# Designing a nanobody against 5-deoxy-glucuronate isomerase

The target is 5-deoxy-glucuronate isomerase from Vallitalea, possibly one domain of it: MVVRREKEYEYGYNPITELEGKHSEMKMDMGIIRVKEDYVYENAEPKERAILLINGNIKFQWDDKEAIVKRDSCFDENPICLHMPKDKKVIITGLSESELCYEAVCNDNVFDTKLYEGEDCNSDVFGKDTLSNTSIRTVRTIIDDDIAPYSNLVIGEVINHPGKWSSYPPHYHVQPEVYYYKFLPDSGFGFSLIGDEVSKVENRSVSLVTSNVVHPQCSAPGYAMYYVWMIPHLKEKRWLKDRIFEDKHKWLCEKDAKIWYQK

The starting nanobody, numbered sequentially along the chain: QVQLQESGGGLVQPGGSLRLSCAASGRGFIIYSASWFRQAPGKEREFVATARWRRNRTFYADSVQGRFTVSRDNAKNTVYLQMNSLKPEDTAVYYCAIVTRENAPDYFTYWGQGTQVTVSS

The predicted pose of the binder on its target:
Amino acid sequence: MVVRREKEYEYGYNPITELEGKHSEMKMDMGIIRVKEDYVYENAEPKERAILLINGNIKFQWDDKEAIVKRDSCFDENPICLHMPKDKKVIITGLSESELCYEAVCNDNVFDTKLYEGEDCNSDVFGKDTLSNTSIRTVRTIIDDDIAPYSNLVIGEVINHPGKWSSYPPHYHVQPEVYYYKFLPDSGFGFSLIGDEVSKVENRSVSLVTSNVVHPQCSAPGYAMYYVWMIPHLKEKRWLKDRIFEDKHKWLCEKDAKIWYQK
Amino acid sequence: QVQLQESGGGLVQPGGSLRLSCAASGRGFIIYSASWFRQAPGKEREFVATARWRRNRTFYADSVQGRFTVSRDNAKNTVYLQMNSLKPEDTAVYYCAIVTRENAPDYFTYWGQGTQVTVSS
């Protein structure tokens, strides 16, 4: 299912999925936070939270610490994300027009709050020199089981190169997944195939991928597609990069796959 | 099914040491990772340490860094927590959690019953 939004989000928190509300099958609270100069947002929910700066200039405050951070482009710059256990109070003060992505999950474990910046995140280029470079994307992993084994959430970013595919070849996993989209230029669009349903995605769209549903996607030629990818670990089944590829498309994973080209 | 047996808890004086063990038993599994958590009376469960089987990675909470060491014995499917320079605030029930791989892509998390550690004079 794709949720589209034509207008800007409101200042403050804009919920999209809720653990105990709408789209609860996604097993997370997910939303967008907007702040502007001198706008103050406070959060101390009884949940593990990750708050990712999409763009802008803000101050994070937690405990007796603070950090002033700036991100001009989610396409060109490394992610900046604050990760906190349940009940930890966080204050966000806008220093300019700024947008953040929020993910929260149930986690009763206590752990150290951490600000993730540039060197704290993994970045890998996928799909280069395969499939005639039709699936090139940059995958940034901010928090996963390898980086934070005490966490019950996964959050990362993908830069889908213009006109290319990602989440490809088609695969699924038992954990649900949420995507939040941005485009460059911001008039851009793409297509999200969720199961058998194709939907247009555009700036501020959200994809809701339910358990065990295939979810390949692509961007229109000329438009780079950015998305935040968010996965909850399930109580008995953590997400450990355990993607299941559809049998009929597995041949695309072979080094010597014979792909038709016009001679 | 995988079953976990924790041992090695007890009473120790401040500055002392203890070694906790968590033995996994059962059939048809490979350990992916093992973690230690602790819970003191009236407090939330707190992350302590993790050992990863791949690349031999370890991770520690700030409160135990440099004092605790997690290790493993692959032949025995056993994880250890060496606790040195113990403090009264380390008093808690310690739990192990083991992530197994039983069939690709199936990963499962198992929890032990806990072992009491008490640090007092």

Every structure and outcome here comes from a model's predictions, and none has been measured in an experiment.

## Asp106 to Glu

What happens when the binder's Asp106, in CDR3, becomes Glu? Predicted affinity is higher. Asp106 only grazes the target's Lys237, whereas Glu106 rests against it and forms a salt bridge. The extra methylene probably brings the negative charge within easier reach of the lysine. This mutant becomes the best design so far.

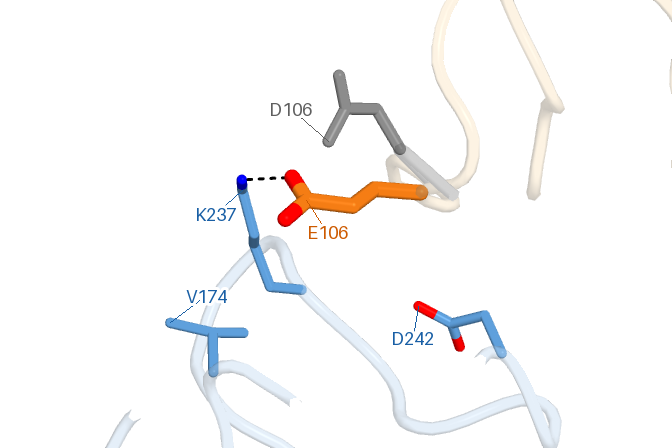
Asp106 to Glu near the target's Lys237 and Asp242, with the old side chain in gray, the new one in orange and target residues in blue. Dashes in these pictures mark polar contacts in a single prediction; some don't hold up in repeat predictions, and the text doesn't count them.

## Phe108 to Met

How does the binder fare with Met in place of Phe108, also in CDR3? The replacement is expected to reduce affinity sharply. Phe108 lies against the target's Lys237, but the model cannot place the mutant reliably, so its contacts are unknown. A flexible chain may be a poor substitute for a flat, rigid ring here. Phe108 stays.

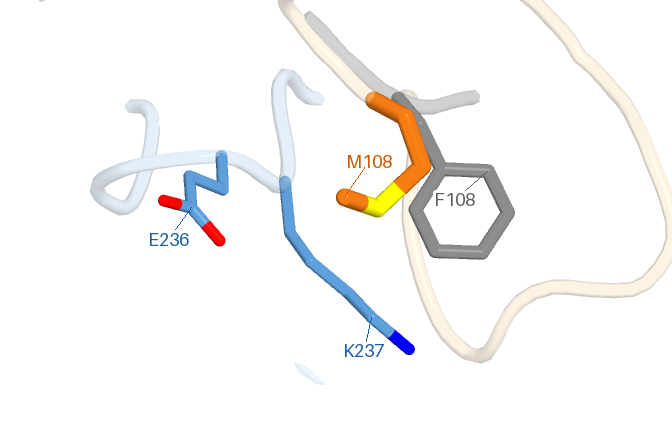
Phe108 to Met beside the target's Glu236 and Lys237, with the mutant laid onto the earlier pose.

## Arg52 to His and Glu106 to Asp

What if Arg52 in CDR2 becomes His while Glu106 returns to Asp? The pair is predicted to destabilize the complex. Arg52 forms salt bridges with the target's Asp145 and Asp146. His52, shorter and mostly neutral, keeps only the hydrogen bond to the backbone of Asp145, although the binder's Arg55 now pairs with Asp146.

Asp106 holds a salt bridge to the target's Lys237 this time, but loses Glu's close packing. Either replacement could contribute to the decline, and neither is kept.

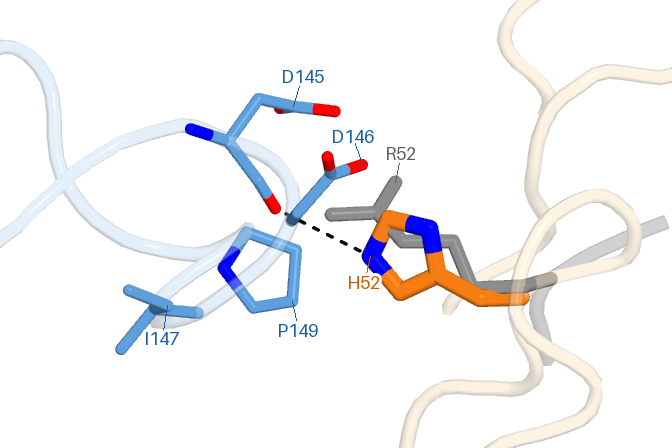
Arg52 to His, with the target's Asp145, Asp146, Ile147 and Pro149.

## Glu106 to Tyr and Tyr107 to Arg

Where does changing two CDR3 neighbors, Glu106 to Tyr and Tyr107 to Arg, lead? Predicted affinity is much lower. In the best design so far, Glu106 pairs with the target's Lys237, and Tyr107 leans on its Leu240 and Asp242. The mutant has no dependable placement. It gives up an acid and adds a base near the target's Lys237 and Arg238, which may be unfavorable, but the two effects cannot be separated. Both replacements are dropped.

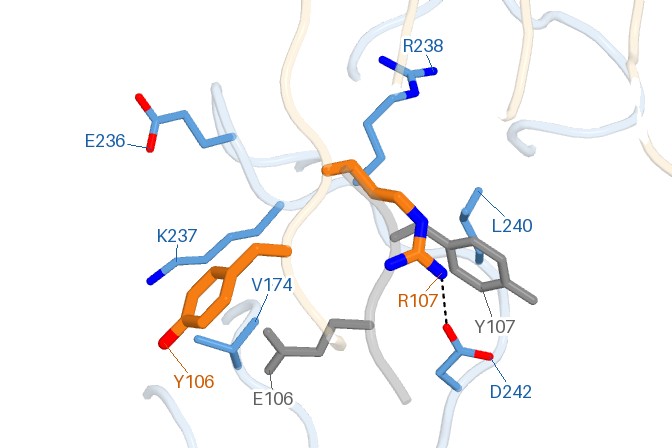
Glu106 to Tyr and Tyr107 to Arg, with target residues including Lys237, Arg238, Leu240 and Asp242.

## Pro105 to Asn and Tyr107 to Leu

What comes of changing Pro105 to Asn and Tyr107 to Leu in the same loop? Together they are expected to reduce affinity greatly. Pro105 just brushes the target's Asp242, while Tyr107 covers Leu240 and Asp242. How the mutant would sit is uncertain. Losing proline could loosen the loop, and leucine lacks tyrosine's broad face, so either may be responsible. The best design so far is unchanged.

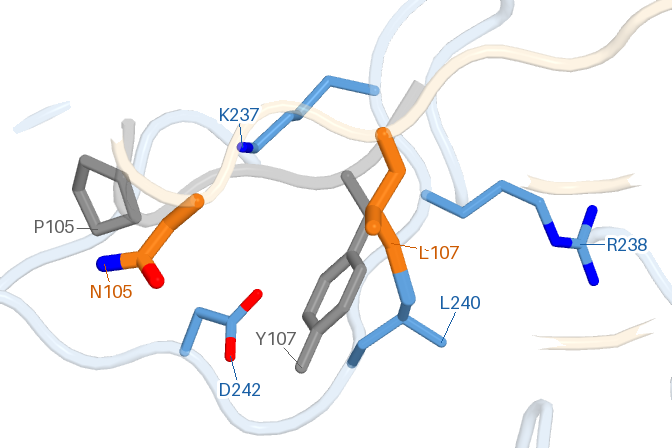
Pro105 to Asn and Tyr107 to Leu, near the target's Lys237, Arg238, Leu240 and Asp242.

## Asn103 to Ala and Ala104 to Asp

What about Asn103 to Ala with Ala104 to Asp, earlier in CDR3? This mutant is predicted to stabilize the complex. Neither position touches the target consistently, before or after, so direct contacts do not explain the gain. The binder's neighboring Pro105 does settle against the target's Asp242, suggesting a small adjustment of the loop. Both replacements are carried forward.

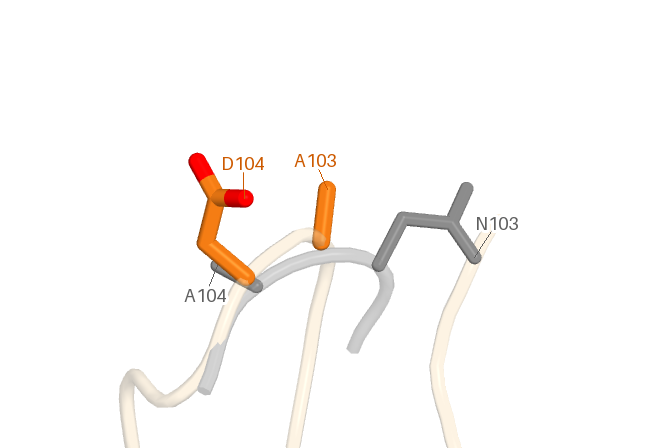
Asn103 to Ala and Ala104 to Asp, with no target residue close enough to be drawn.

## Arg52 to Asn

What is the effect of changing CDR2's Arg52 to Asn on its own? Predicted affinity falls a long way. Asn52 hydrogen bonds to the target's Asp146, but Arg's salt bridges to Asp145 and Asp146 disappear, along with its hydrogen bond to the Asp145 backbone.

Elsewhere, the binder's Glu106 loses its salt bridge to Lys237, and its Arg55 touches Asp146 while approaching the like-charged Lys241. A short, neutral amide seems unable to replace a positive charge at this acidic patch. Arg52 is retained.

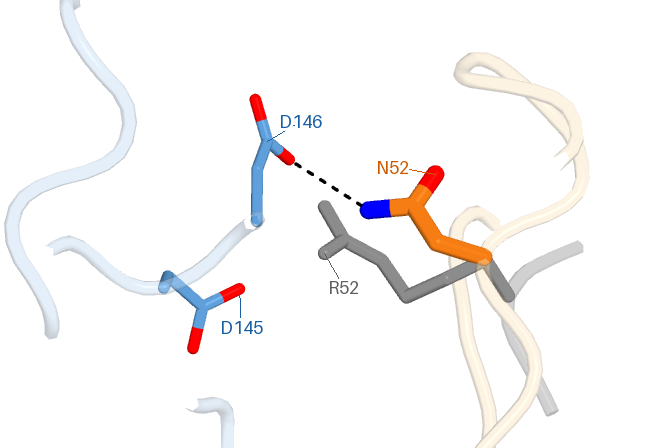
Arg52 to Asn beside the target's Asp145 and Asp146.

## Thr50 to Leu and Pro105 to Ala

How does Thr50 to Leu in CDR2 combine with Pro105 to Ala in CDR3? The combination is predicted to destabilize the complex severely. Thr50 sits against the target's Pro149 and Pro105 against its Asp242, while the model finds no trustworthy arrangement for the mutant. Leucine may crowd Pro149, or alanine may leave CDR3 too flexible. Neither replacement is adopted.

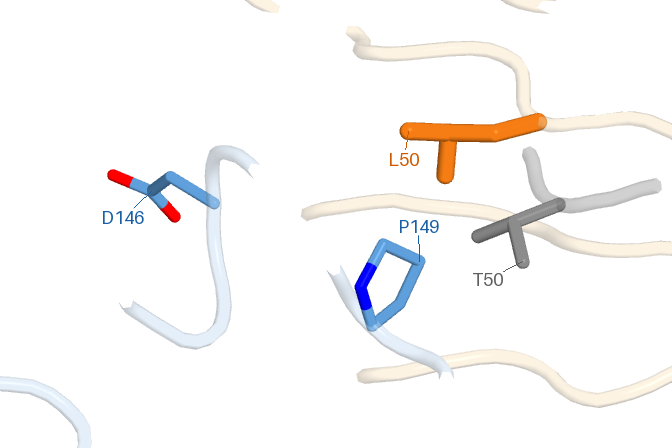
Thr50 to Leu, with the target's Asp146 and Pro149.

## Tyr32 to Asn and Tyr107 to Phe

What follows when Tyr32 in CDR1 becomes Asn and Tyr107 in CDR3 becomes Phe? Predicted affinity is lower. Tyr32 rests on the target's Leu240, whereas the smaller Asn32 only skims Leu240 and Asp145. Phe107 still meets Leu240 but no longer Asp242, suggesting that the tyrosine hydroxyl provides that reach. Contact thins at both positions, so neither can take sole blame. Both tyrosines stay.

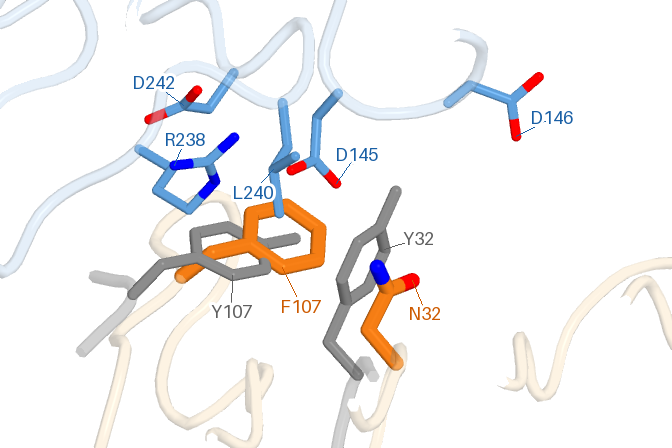
Tyr32 to Asn and Tyr107 to Phe, with the target's Asp145, Asp146, Arg238, Leu240 and Asp242.

## Val99 to Ala

What does trimming CDR3's Val99 to Ala do? It is expected to reduce affinity substantially. Val99 makes only glancing contact with the target's Arg238 and Leu240, and the mutant cannot be positioned with confidence. Such light contacts hardly explain the loss, so the branched side chain may instead support the loop's shape. Val99 remains.

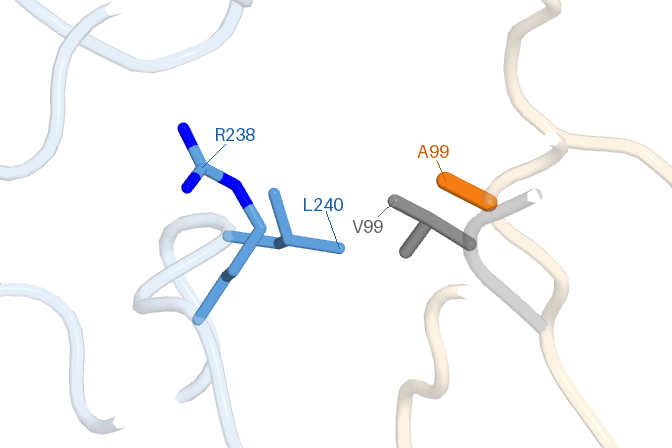
Val99 to Ala near the target's Arg238 and Leu240.

## Phe59 to Met and Phe108 to Leu

How does the complex respond to Phe59 to Met in CDR2 plus Phe108 to Leu in CDR3? Predicted affinity is far lower. The binder shifts on the target, with Met59 meeting Tyr150 where Phe59 met Pro149. Leu108, like Phe108, is only marginally in touch with the target's Glu236, and the binder's Tyr107 loses Asp242.

The result fits the earlier suggestion that position 108 prefers a ring, though Met59 may also contribute. The mutant is set aside.

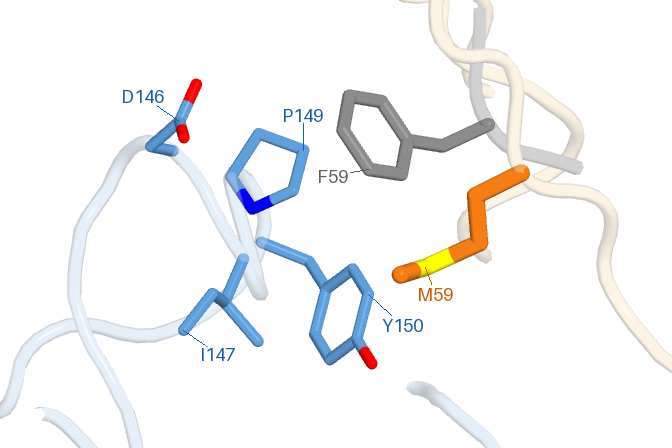
Phe59 to Met, with the target's Asp146, Ile147, Pro149 and Tyr150.

## Ser33 to Gly and Phe108 to Tyr

What happens with Ser33 to Gly in CDR1 and Phe108 to Tyr in CDR3? The pair is expected to enhance affinity greatly. Position 33 has no lasting target contact in either form, and position 108 merely trades a faint touch on the target's Glu236 for faint ones on Lys237 and Leu240.

More changes elsewhere. The binder's Ser35 comes against Pro149 and its Glu44 against the like-charged Asp108, while its Tyr32 leaves Leu240 and its Phe37 leaves Asn109. These contacts do not clearly explain so large a gain. Glycine's backbone freedom, tyrosine's hydroxyl or both may let the binder settle differently. This is now the best design so far.

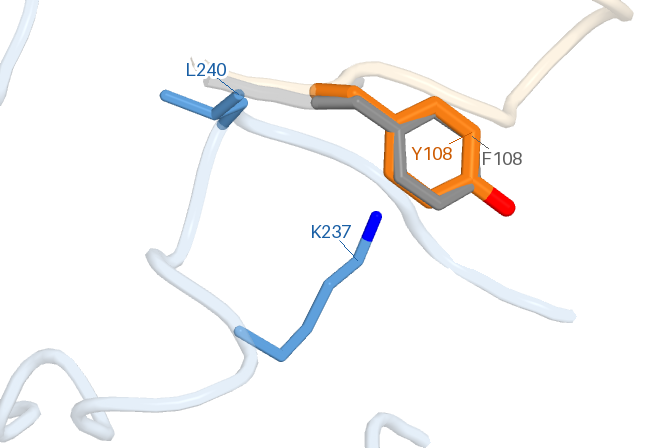
Phe108 to Tyr near the target's Lys237 and Leu240, with the old binder laid onto the new pose.

## Ser35 to Asn and Phe59 to Tyr

What about Ser35 to Asn in CDR1 alongside Phe59 to Tyr in CDR2? Predicted affinity is essentially unchanged. Position 35 stays against the target's Pro149, and position 59, which now faces the target's Tyr150, keeps that contact. The binder's Tyr32 gains a hydrogen bond to Asp146 and its Arg55 a salt bridge to the same residue, with no net benefit. The pair seems tolerated but is not carried forward.

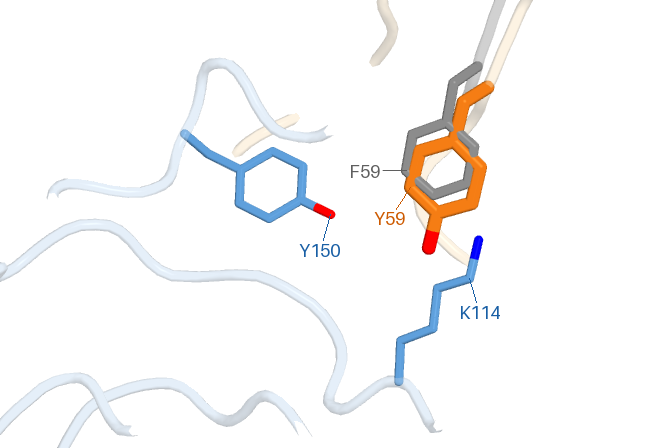
Phe59 to Tyr beside the target's Lys114 and Tyr150.

## Arg52 to Trp

How does Trp compare with Arg52 in CDR2? The replacement is predicted to destabilize the complex strongly. Arg52 bridges the target's Asp145 and Asp146, whereas the mutant yields no credible binding arrangement. Small and large side chains have now both fallen short here, which points to the missing positive charge as the shared cause. Arg52 is kept.

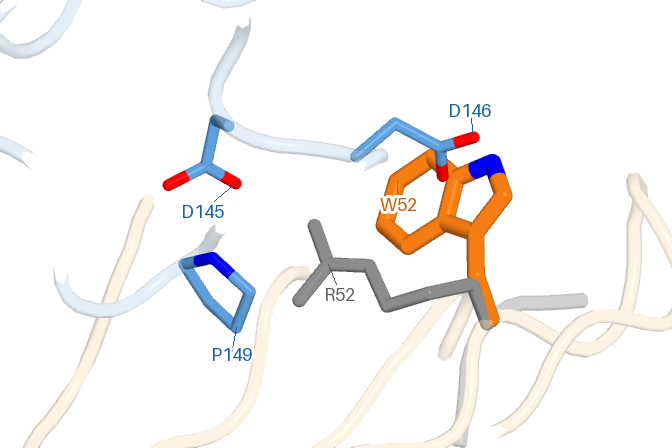
Arg52 to Trp near the target's Asp145, Asp146 and Pro149, with the mutant laid onto the earlier pose.

## The final design

The best design overall carries Ser33 to Gly, Asn103 to Ala, Ala104 to Asp, Asp106 to Glu and Phe108 to Tyr. Its predicted affinity is much higher than that of the start, and its interface is modelled with confidence.

Its sequence is: QVQLQESGGGLVQPGGSLRLSCAASGRGFIIYGASWFRQAPGKEREFVATARWRRNRTFYADSVQGRFTVSRDNAKNTVYLQMNSLKPEDTAVYYCAIVTREADPEYYTYWGQGTQVTVSS

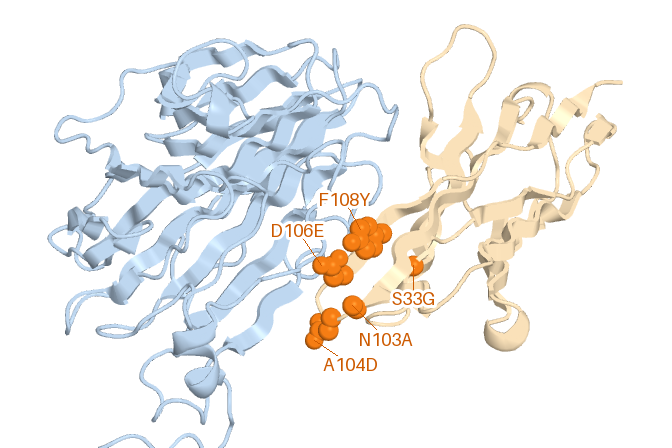
The whole final complex, with the target in pale blue, the binder in pale orange and the side chains that differ from the start as orange spheres.

## What this target wants from a binder

The predictions favor positive charge facing the target's Asp145 and Asp146, above all from the binder's Arg52. In the final model, Arg57 also pairs with Asp146, and Arg55 with the target's Asp124, though neither arginine was varied.

The target's Pro149 and Tyr150 are covered by the binder's small Ser35 and Thr50 and its aromatic Phe37, Phe47 and Phe59. The unchanged framework also holds the target's Val110 through backbone hydrogen bonds from Arg45 and Phe47, and its Lys86 through a salt bridge from Glu44.

In CDR3, the predictions favor Val99, Pro105 against the target's Asp242, Tyr107 against its Leu240, and an aromatic ring at 108. Glu is preferred to Asp at 106, although its salt bridge is not among the final model's contacts. Gly33 with Tyr108, and Ala103 with Asp104, are favored as pairs despite making little direct contact.

The changes to avoid, by these predictions, are removing the charge at 52, shrinking Val99 and putting a non-aromatic side chain at 108. Replacing Thr50, Pro105 or Tyr107 also looks risky, though that evidence comes only from double mutants.